User: What is the target, and where does the binder sit on it?

Model: The target is Hfq, a bacterial RNA-binding protein, here from Halanaerobiales. The site takes in an exposed strand edge, part of a helix and the C-terminal tail.

User: The binder is an 80-residue minibinder, and these are the sequences.

Target: MDKNINYQDHILKHVHEKQIEVIVYFVNGYQLKGKITAYDNFTVILRSDERDQMIYKHAISTIAPVEKMSGLLDLEDK

Starting binder: SVRILKLRLRQLSDKTFVAFVRIENENGEIKDVKLVLFFKRPVSERVARRVARRIVVRNAERLFSFPGGQFFFNADPYLQ

This is the structural model for those sequences.
């Protein structure tokens, strides 16, 4: 397997480029809805209600785009 | 409660899997969801499949209520 492929960054890039709104679920049960405006190896910046919040990736349990994303990594069941 | 009608797993890398799951709730509603699972360390397909089933069971309400149908999970908490 190619260890250099970072599918997490791939997904973050797509969500960011398309400005798709997401719900971020935290490991502590908290959740935020917003758009990803920036990210790096350790953090994600989420804009919610015109406020930017820095979120450490290790605090994230789940990212759920609010709309169906087609074409992302060609992850179709076929 | 939730019933898994179909679960197909696709491996993208040693640390990343996609689960295509068809689920049914108590009301007979059926939904197809796509779960992308991120692991910090390599895991086998058997482990990833077990984790995918746990994710569905523990997150059933979220999976049914959210319209997008695609979820990107930090899968490590479900290894236990």

How do they fit together?

Model: All structures here are computed models, and the outcomes are predictions drawn from them, with nothing measured. The binder's fourth strand pairs with the target's strand edge at S61 and I63. Its other strands face target Y7, Q8 and I11 in the helix and L75 to D77 in the tail.

User: Each round is compared with the template, the best design so far. What does R62I do to the starting binder?

Model: Predicted affinity falls, and the swap is dropped. Binder R62, in the first helix, lies against target Y25 and hydrogen-bonds to T62. Isoleucine has neither the reach nor the polar tip of arginine, which may be the problem, but the variant cannot be placed reliably, so its contacts are unknown.

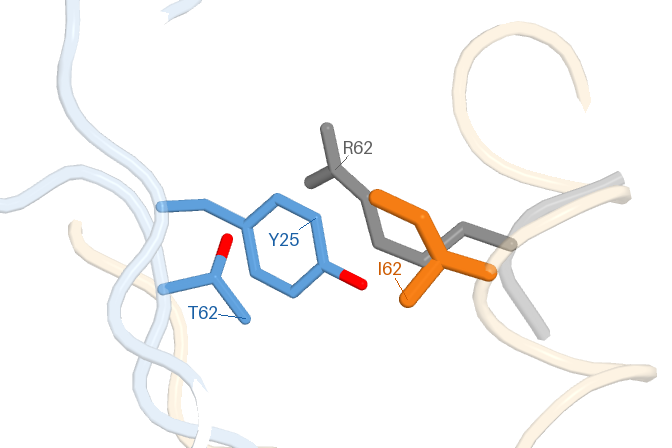
R62I beside target Y25 and T62, with the old side chain gray, the new one orange and target residues blue. In every panel, a dashed line is a polar contact in that particular model; the text follows the consensus of the predictions, so the two can differ.

User: What about P77L, in the binder's second helix?

Model: Predicted binding is stronger, and this becomes the template. Proline has no lasting partner, whereas leucine reaches target V27 and S61. That added contact probably outweighs two losses: binder L12's backbone hydrogen bond to target Y7, and binder V18's contact with target L75.

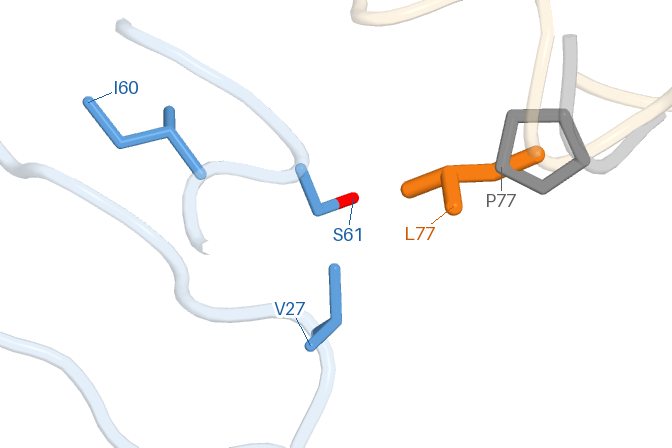
P77L with target V27, I60 and S61.

User: How does F71M/Y78L fare?

Model: It scores below the template. Methionine in the fourth strand meets target T62 and A64 as phenylalanine does, while leucine in the second helix gives up tyrosine's faint contact with target S61. Binder R62 and Q70 also lose hydrogen bonds to the target. Neither swap can be blamed alone.

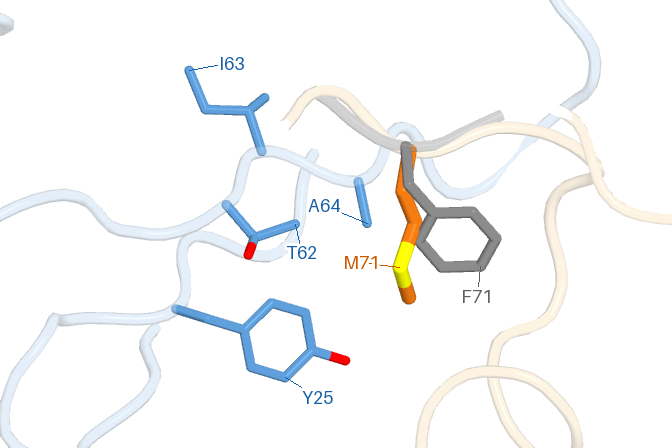
F71M with target Y25, T62, I63 and A64.

User: And V36P, in the third strand?

Model: The modelled interaction gets weaker. Valine only grazes target I11 and L73. Proline settles against L73, but binder Q70 loses its hold on target M69. Proline lacks the backbone NH used in strand pairing, so it may distort the binder's sheet.

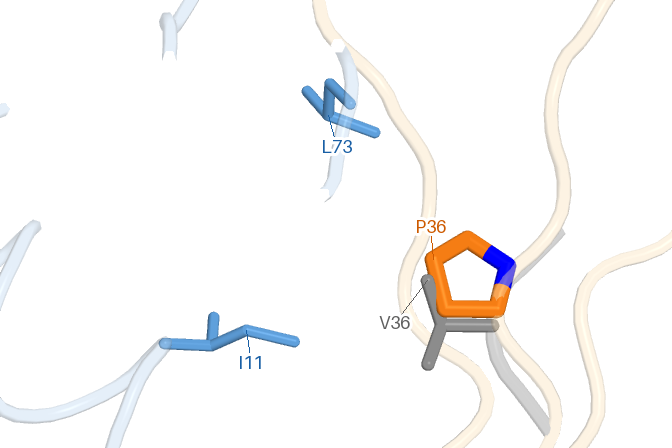
V36P near target I11 and L73.

User: What happens with R62I/N74K?

Model: Predicted affinity falls sharply, and the model finds no dependable placement. In the template, binder N74 pairs its backbone with target S61 and hydrogen-bonds to the backbone of I60. A long, charged lysine may fit that spot poorly, adding to the loss of the arginine beside target Y25. R62I alone comes from an earlier template, though, so lysine's share is uncertain.

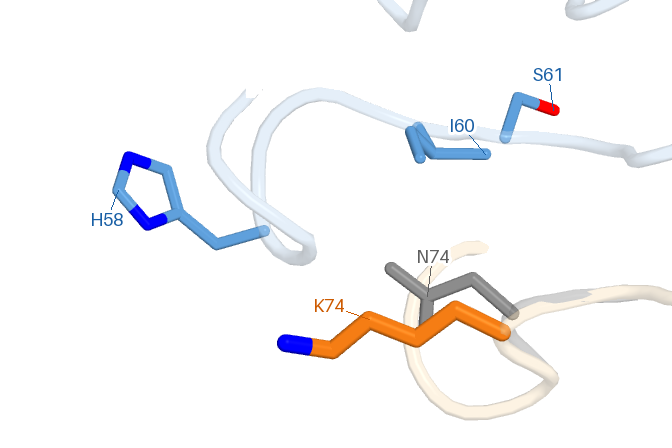
N74K near target H58, I60 and S61, with the variant overlaid on the earlier design's pose.

User: What does L12Y/L77A give?

Model: The pair is computed to be unfavorable. Tyrosine in the first strand keeps leucine's contacts with target Y7 and L75 and adds L73, but alanine no longer reaches target V27 and S61. Given the earlier gain from P77L, losing that leucine is a likely cause, although the tyrosine may contribute.

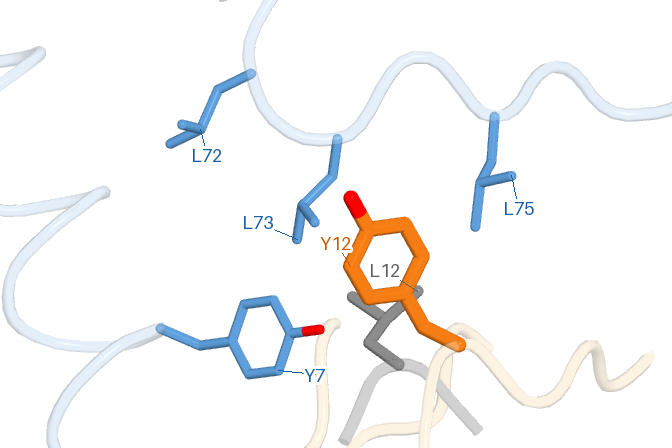
L12Y among target Y7, L72, L73 and L75.

User: And L12M by itself?

Model: Predicted binding is about the same, so the template keeps leucine. Both side chains rest against target Y7 and L75, suggesting that either medium-sized hydrophobic residue serves here.

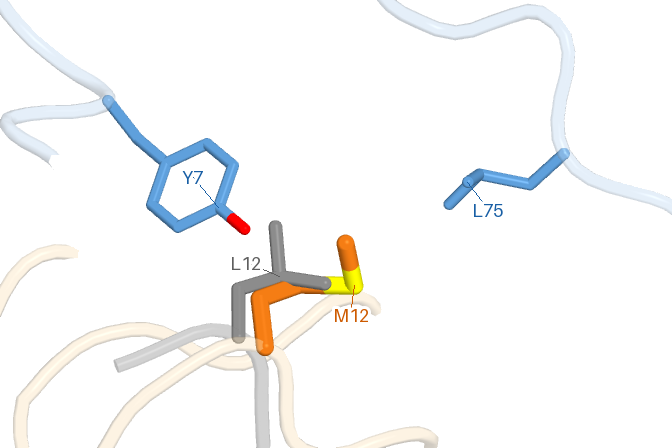
L12M with target Y7 and L75.

User: How about R62G/N74M?

Model: It scores far below the template. Glycine loses the arginine's contacts with target Y25 and T62 and may also loosen the binder's helix. Methionine preserves the backbone pairing with target S61, but asparagine's hydrogen bond to the I60 backbone disappears. Either swap could account for much of the drop.

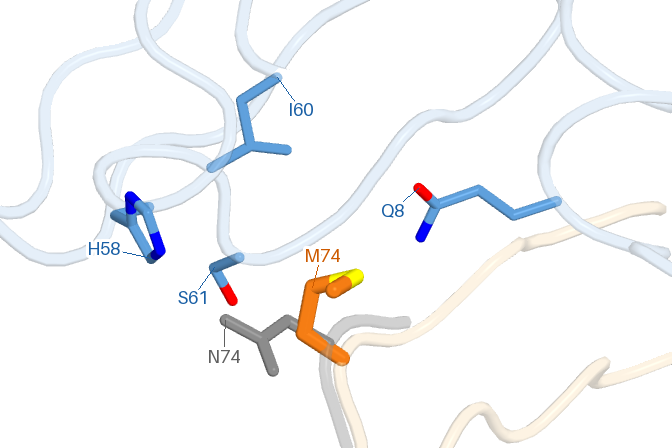
N74M with target Q8, H58, I60 and S61.

User: What comes of R8L/F71L?

Model: Predicted affinity holds roughly level, and the template stays. In the first strand, leucine trades arginine's contact with target D77 for one with K78. Binder L71 covers target T62 and A64 as phenylalanine does, so an aromatic ring seems optional there.

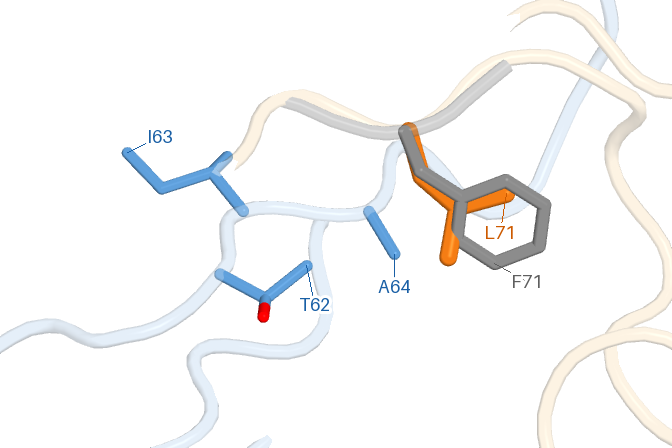
F71L with target T62, I63 and A64.

User: And D14T/F73S?

Model: The modelled interaction is essentially unchanged, and neither swap is kept. Binder D14, in a loop, only brushes target M1, and threonine finds no regular partner. In the fourth strand, serine replaces phenylalanine's packing against target T62 with a hydrogen bond, while binder R62 loses its own bond to T62. One bond may be standing in for the other.

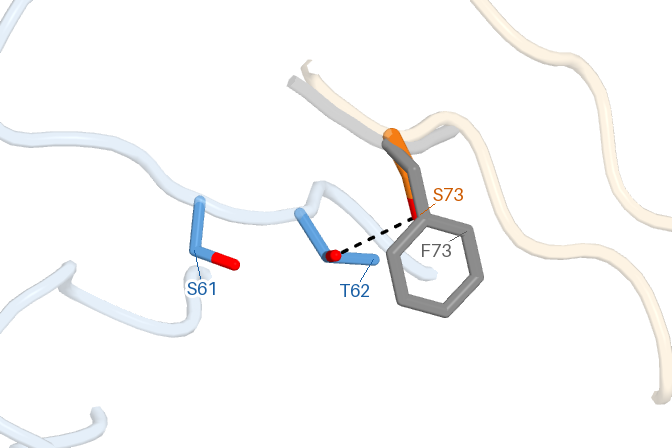
F73S beside target S61 and T62.

User: What does V18I/Q70L do?

Model: Predicted affinity rises, and both swaps join P77L in the template. In the second strand, the larger isoleucine reaches target L75, which valine misses in the previous template. In the fourth, leucine stays against target M69 without glutamine's hydrogen bond to its backbone. Binder R10 also gains a bond to the backbone of target D74. Better hydrophobic cover for the tail is a plausible reason, but the credit belongs to the pair.

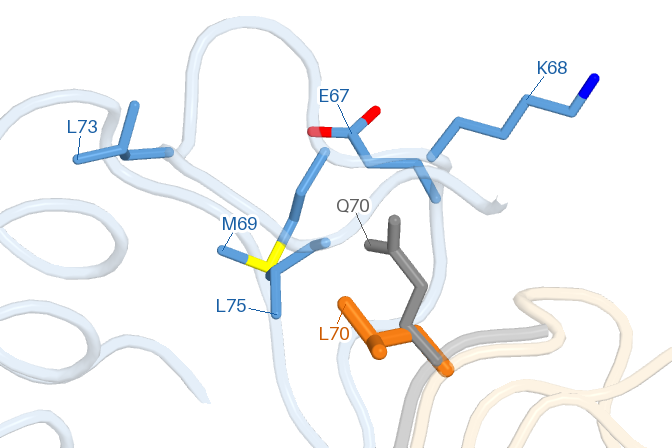
Q70L with target E67, K68, M69, L73 and L75.

User: How does R8L/R10A, in the first strand, compare?

Model: Predicted binding is much weaker. In this template, binder R8 forms a salt bridge with target D77, and binder R10 hydrogen-bonds to the backbone of target D74 and E76. Neither nonpolar replacement can do this. R8L is tolerated alongside F71L, which casts suspicion on R10A, but R8 may matter more in the present template.

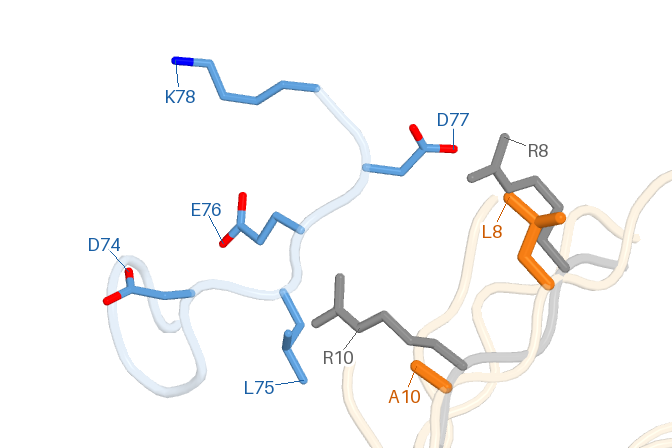
R8L/R10A along target D74, L75, E76, D77 and K78.

User: What about D14Q/K34D?

Model: It is computed to be strongly unfavorable. Binder K34, in the third strand, makes a salt bridge with target E76 and a hydrogen bond to the L75 backbone. Aspartate loses both and probably repels the acidic tail, which also slips away from some contacts with binder R10 and F20. Glutamine loosens the loop's contact with target K3, so the charge reversal may not be the only cause.

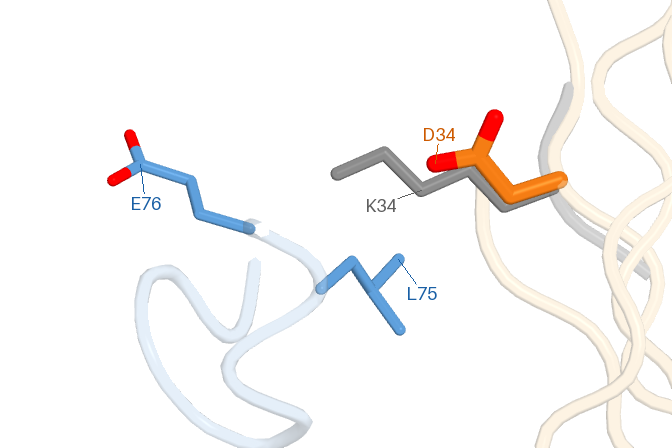
K34D beside target L75 and E76.

User: And F20M/G68S?

Model: Predicted affinity falls. Binder F20, in the second strand, spans target L75, E76 and D77, and methionine holds none of them. Binder R10 and K34 also lose bonds to the tail's backbone. In the loop, serine turns glycine's glancing contacts into packing against target P65 and E67 and a bond to the P65 backbone. The losses along the tail appear to outweigh that gain.

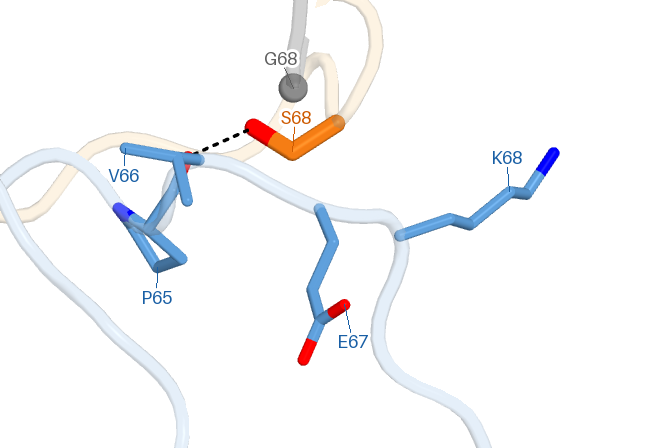
G68S with target P65, V66, E67 and K68.

User: What does K34H do alone?

Model: The modelled interaction gets weaker. Histidine merely skims target L75, without lysine's bond to that backbone or its salt bridge to E76. Since histidine is shorter and mostly neutral, this result and the aspartate one both suggest a need for reach and positive charge.

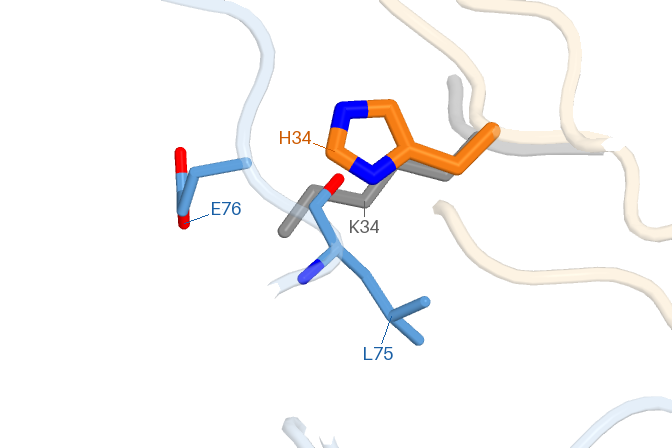
K34H beside target L75 and E76.

User: How does F66N/L70M fare?

Model: Predicted binding is much stronger, and this becomes the template. Binder F66, in a loop, lies against target I23, A64, P65 and V66, whereas asparagine hydrogen-bonds to the backbone of A64 and P65. At binder position 70, contact shifts from target M69 to L75. The amide may satisfy exposed backbone groups while methionine helps hold the tail, but no variant separates the two effects.

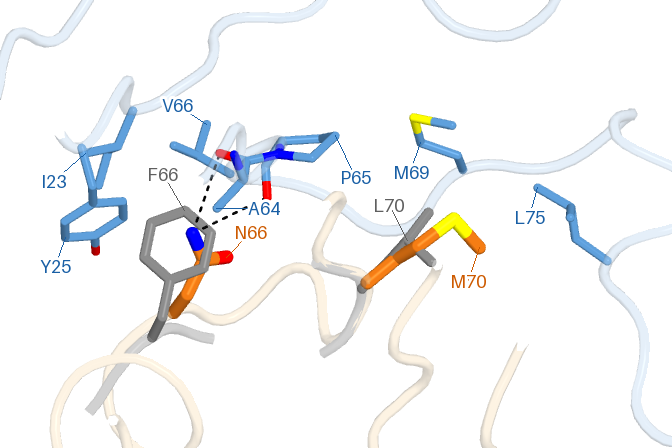
F66N/L70M with target I23, Y25, A64, P65, V66, M69 and L75.

User: What happens with F71N/F72V, in the fourth strand?

Model: It scores about level with the template and is not adopted. Asparagine keeps only a trace of phenylalanine's contact with target T62 and A64. Valine loses target P65 and M69 but retains I11 and I63, including the backbone pairing. New contacts from binder V36 to target I11 and from binder M70 to target M69 may compensate.

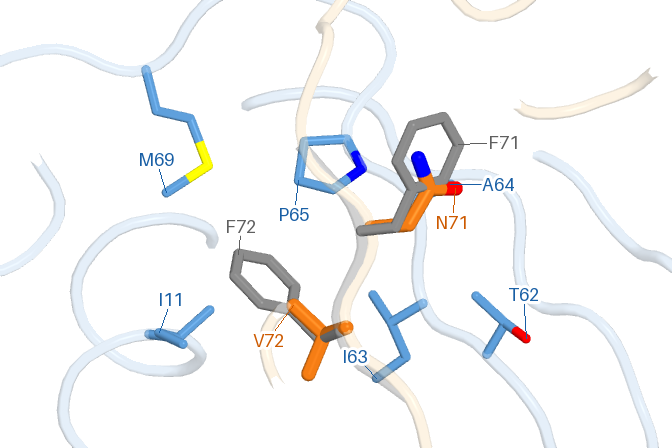
F71N/F72V with target I11, T62, I63, A64, P65 and M69.

User: And F72Y?

Model: Predicted affinity falls. Tyrosine keeps the backbone pairing and the contacts with target I11, I63 and P65, losing only M69. Valine loses M69 too, so the contacts alone do not explain the result. Perhaps the added hydroxyl sits poorly in this hydrophobic patch.

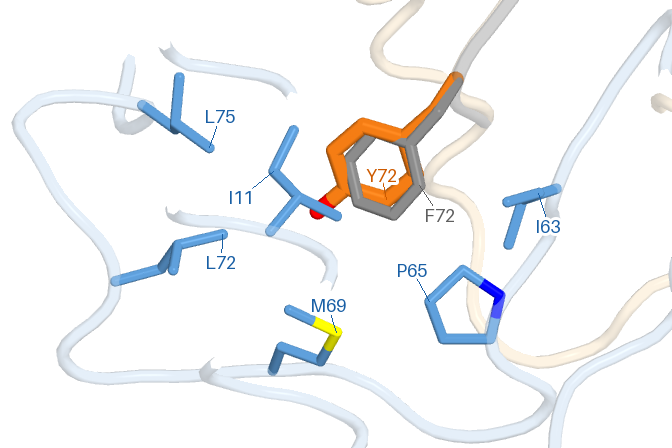
F72Y with target I11, I63, P65, M69, L72 and L75.

User: Which design is best overall?

Model: The one carrying V18I/F66N/Q70M/P77L relative to the start. Its predicted binding is far stronger than the starting binder's, and its interface is modelled with confidence.

Final binder: SVRILKLRLRQLSDKTFIAFVRIENENGEIKDVKLVLFFKRPVSERVARRVARRIVVRNAERLFSNPGGMFFFNADLYLQ

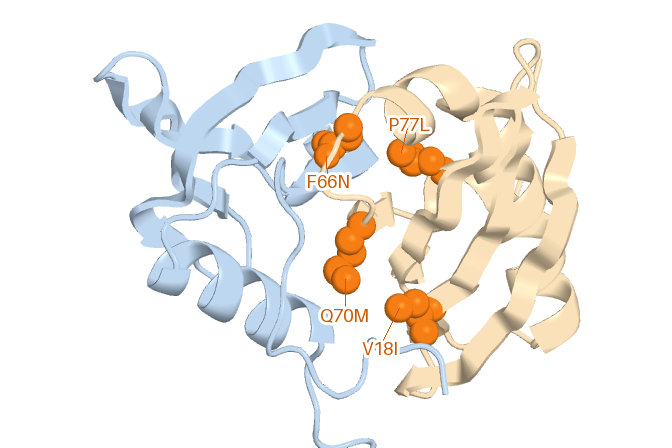
The whole final complex, with the target pale blue, the binder pale orange and side chains that differ from the start as orange spheres.

User: So what does this target want from a binder?

Model: The predictions favor a strand that pairs with target I63 and S61 through binder positions 72 and 74, with a nonpolar side chain at 72 and probably asparagine at 74. Beside it, they favor binder R62 against target Y25, and binder L77 against target V27 and S61. Binder N66, bonding to the target's backbone, is favored together with M70.

Along the tail, they favor hydrophobic cover for target L75 from binder I18, F20 and M70, flanked by long, positive side chains at binder 8, 10 and 34 that engage acidic groups and backbone. Much of that evidence comes from paired swaps. Binder positions 12, 71 and 73 appear more tolerant.

The predictions argue against removing or reversing the positive charges facing the tail, shortening binder R62 or L77, placing proline in the third strand at 36, and putting tyrosine at 72.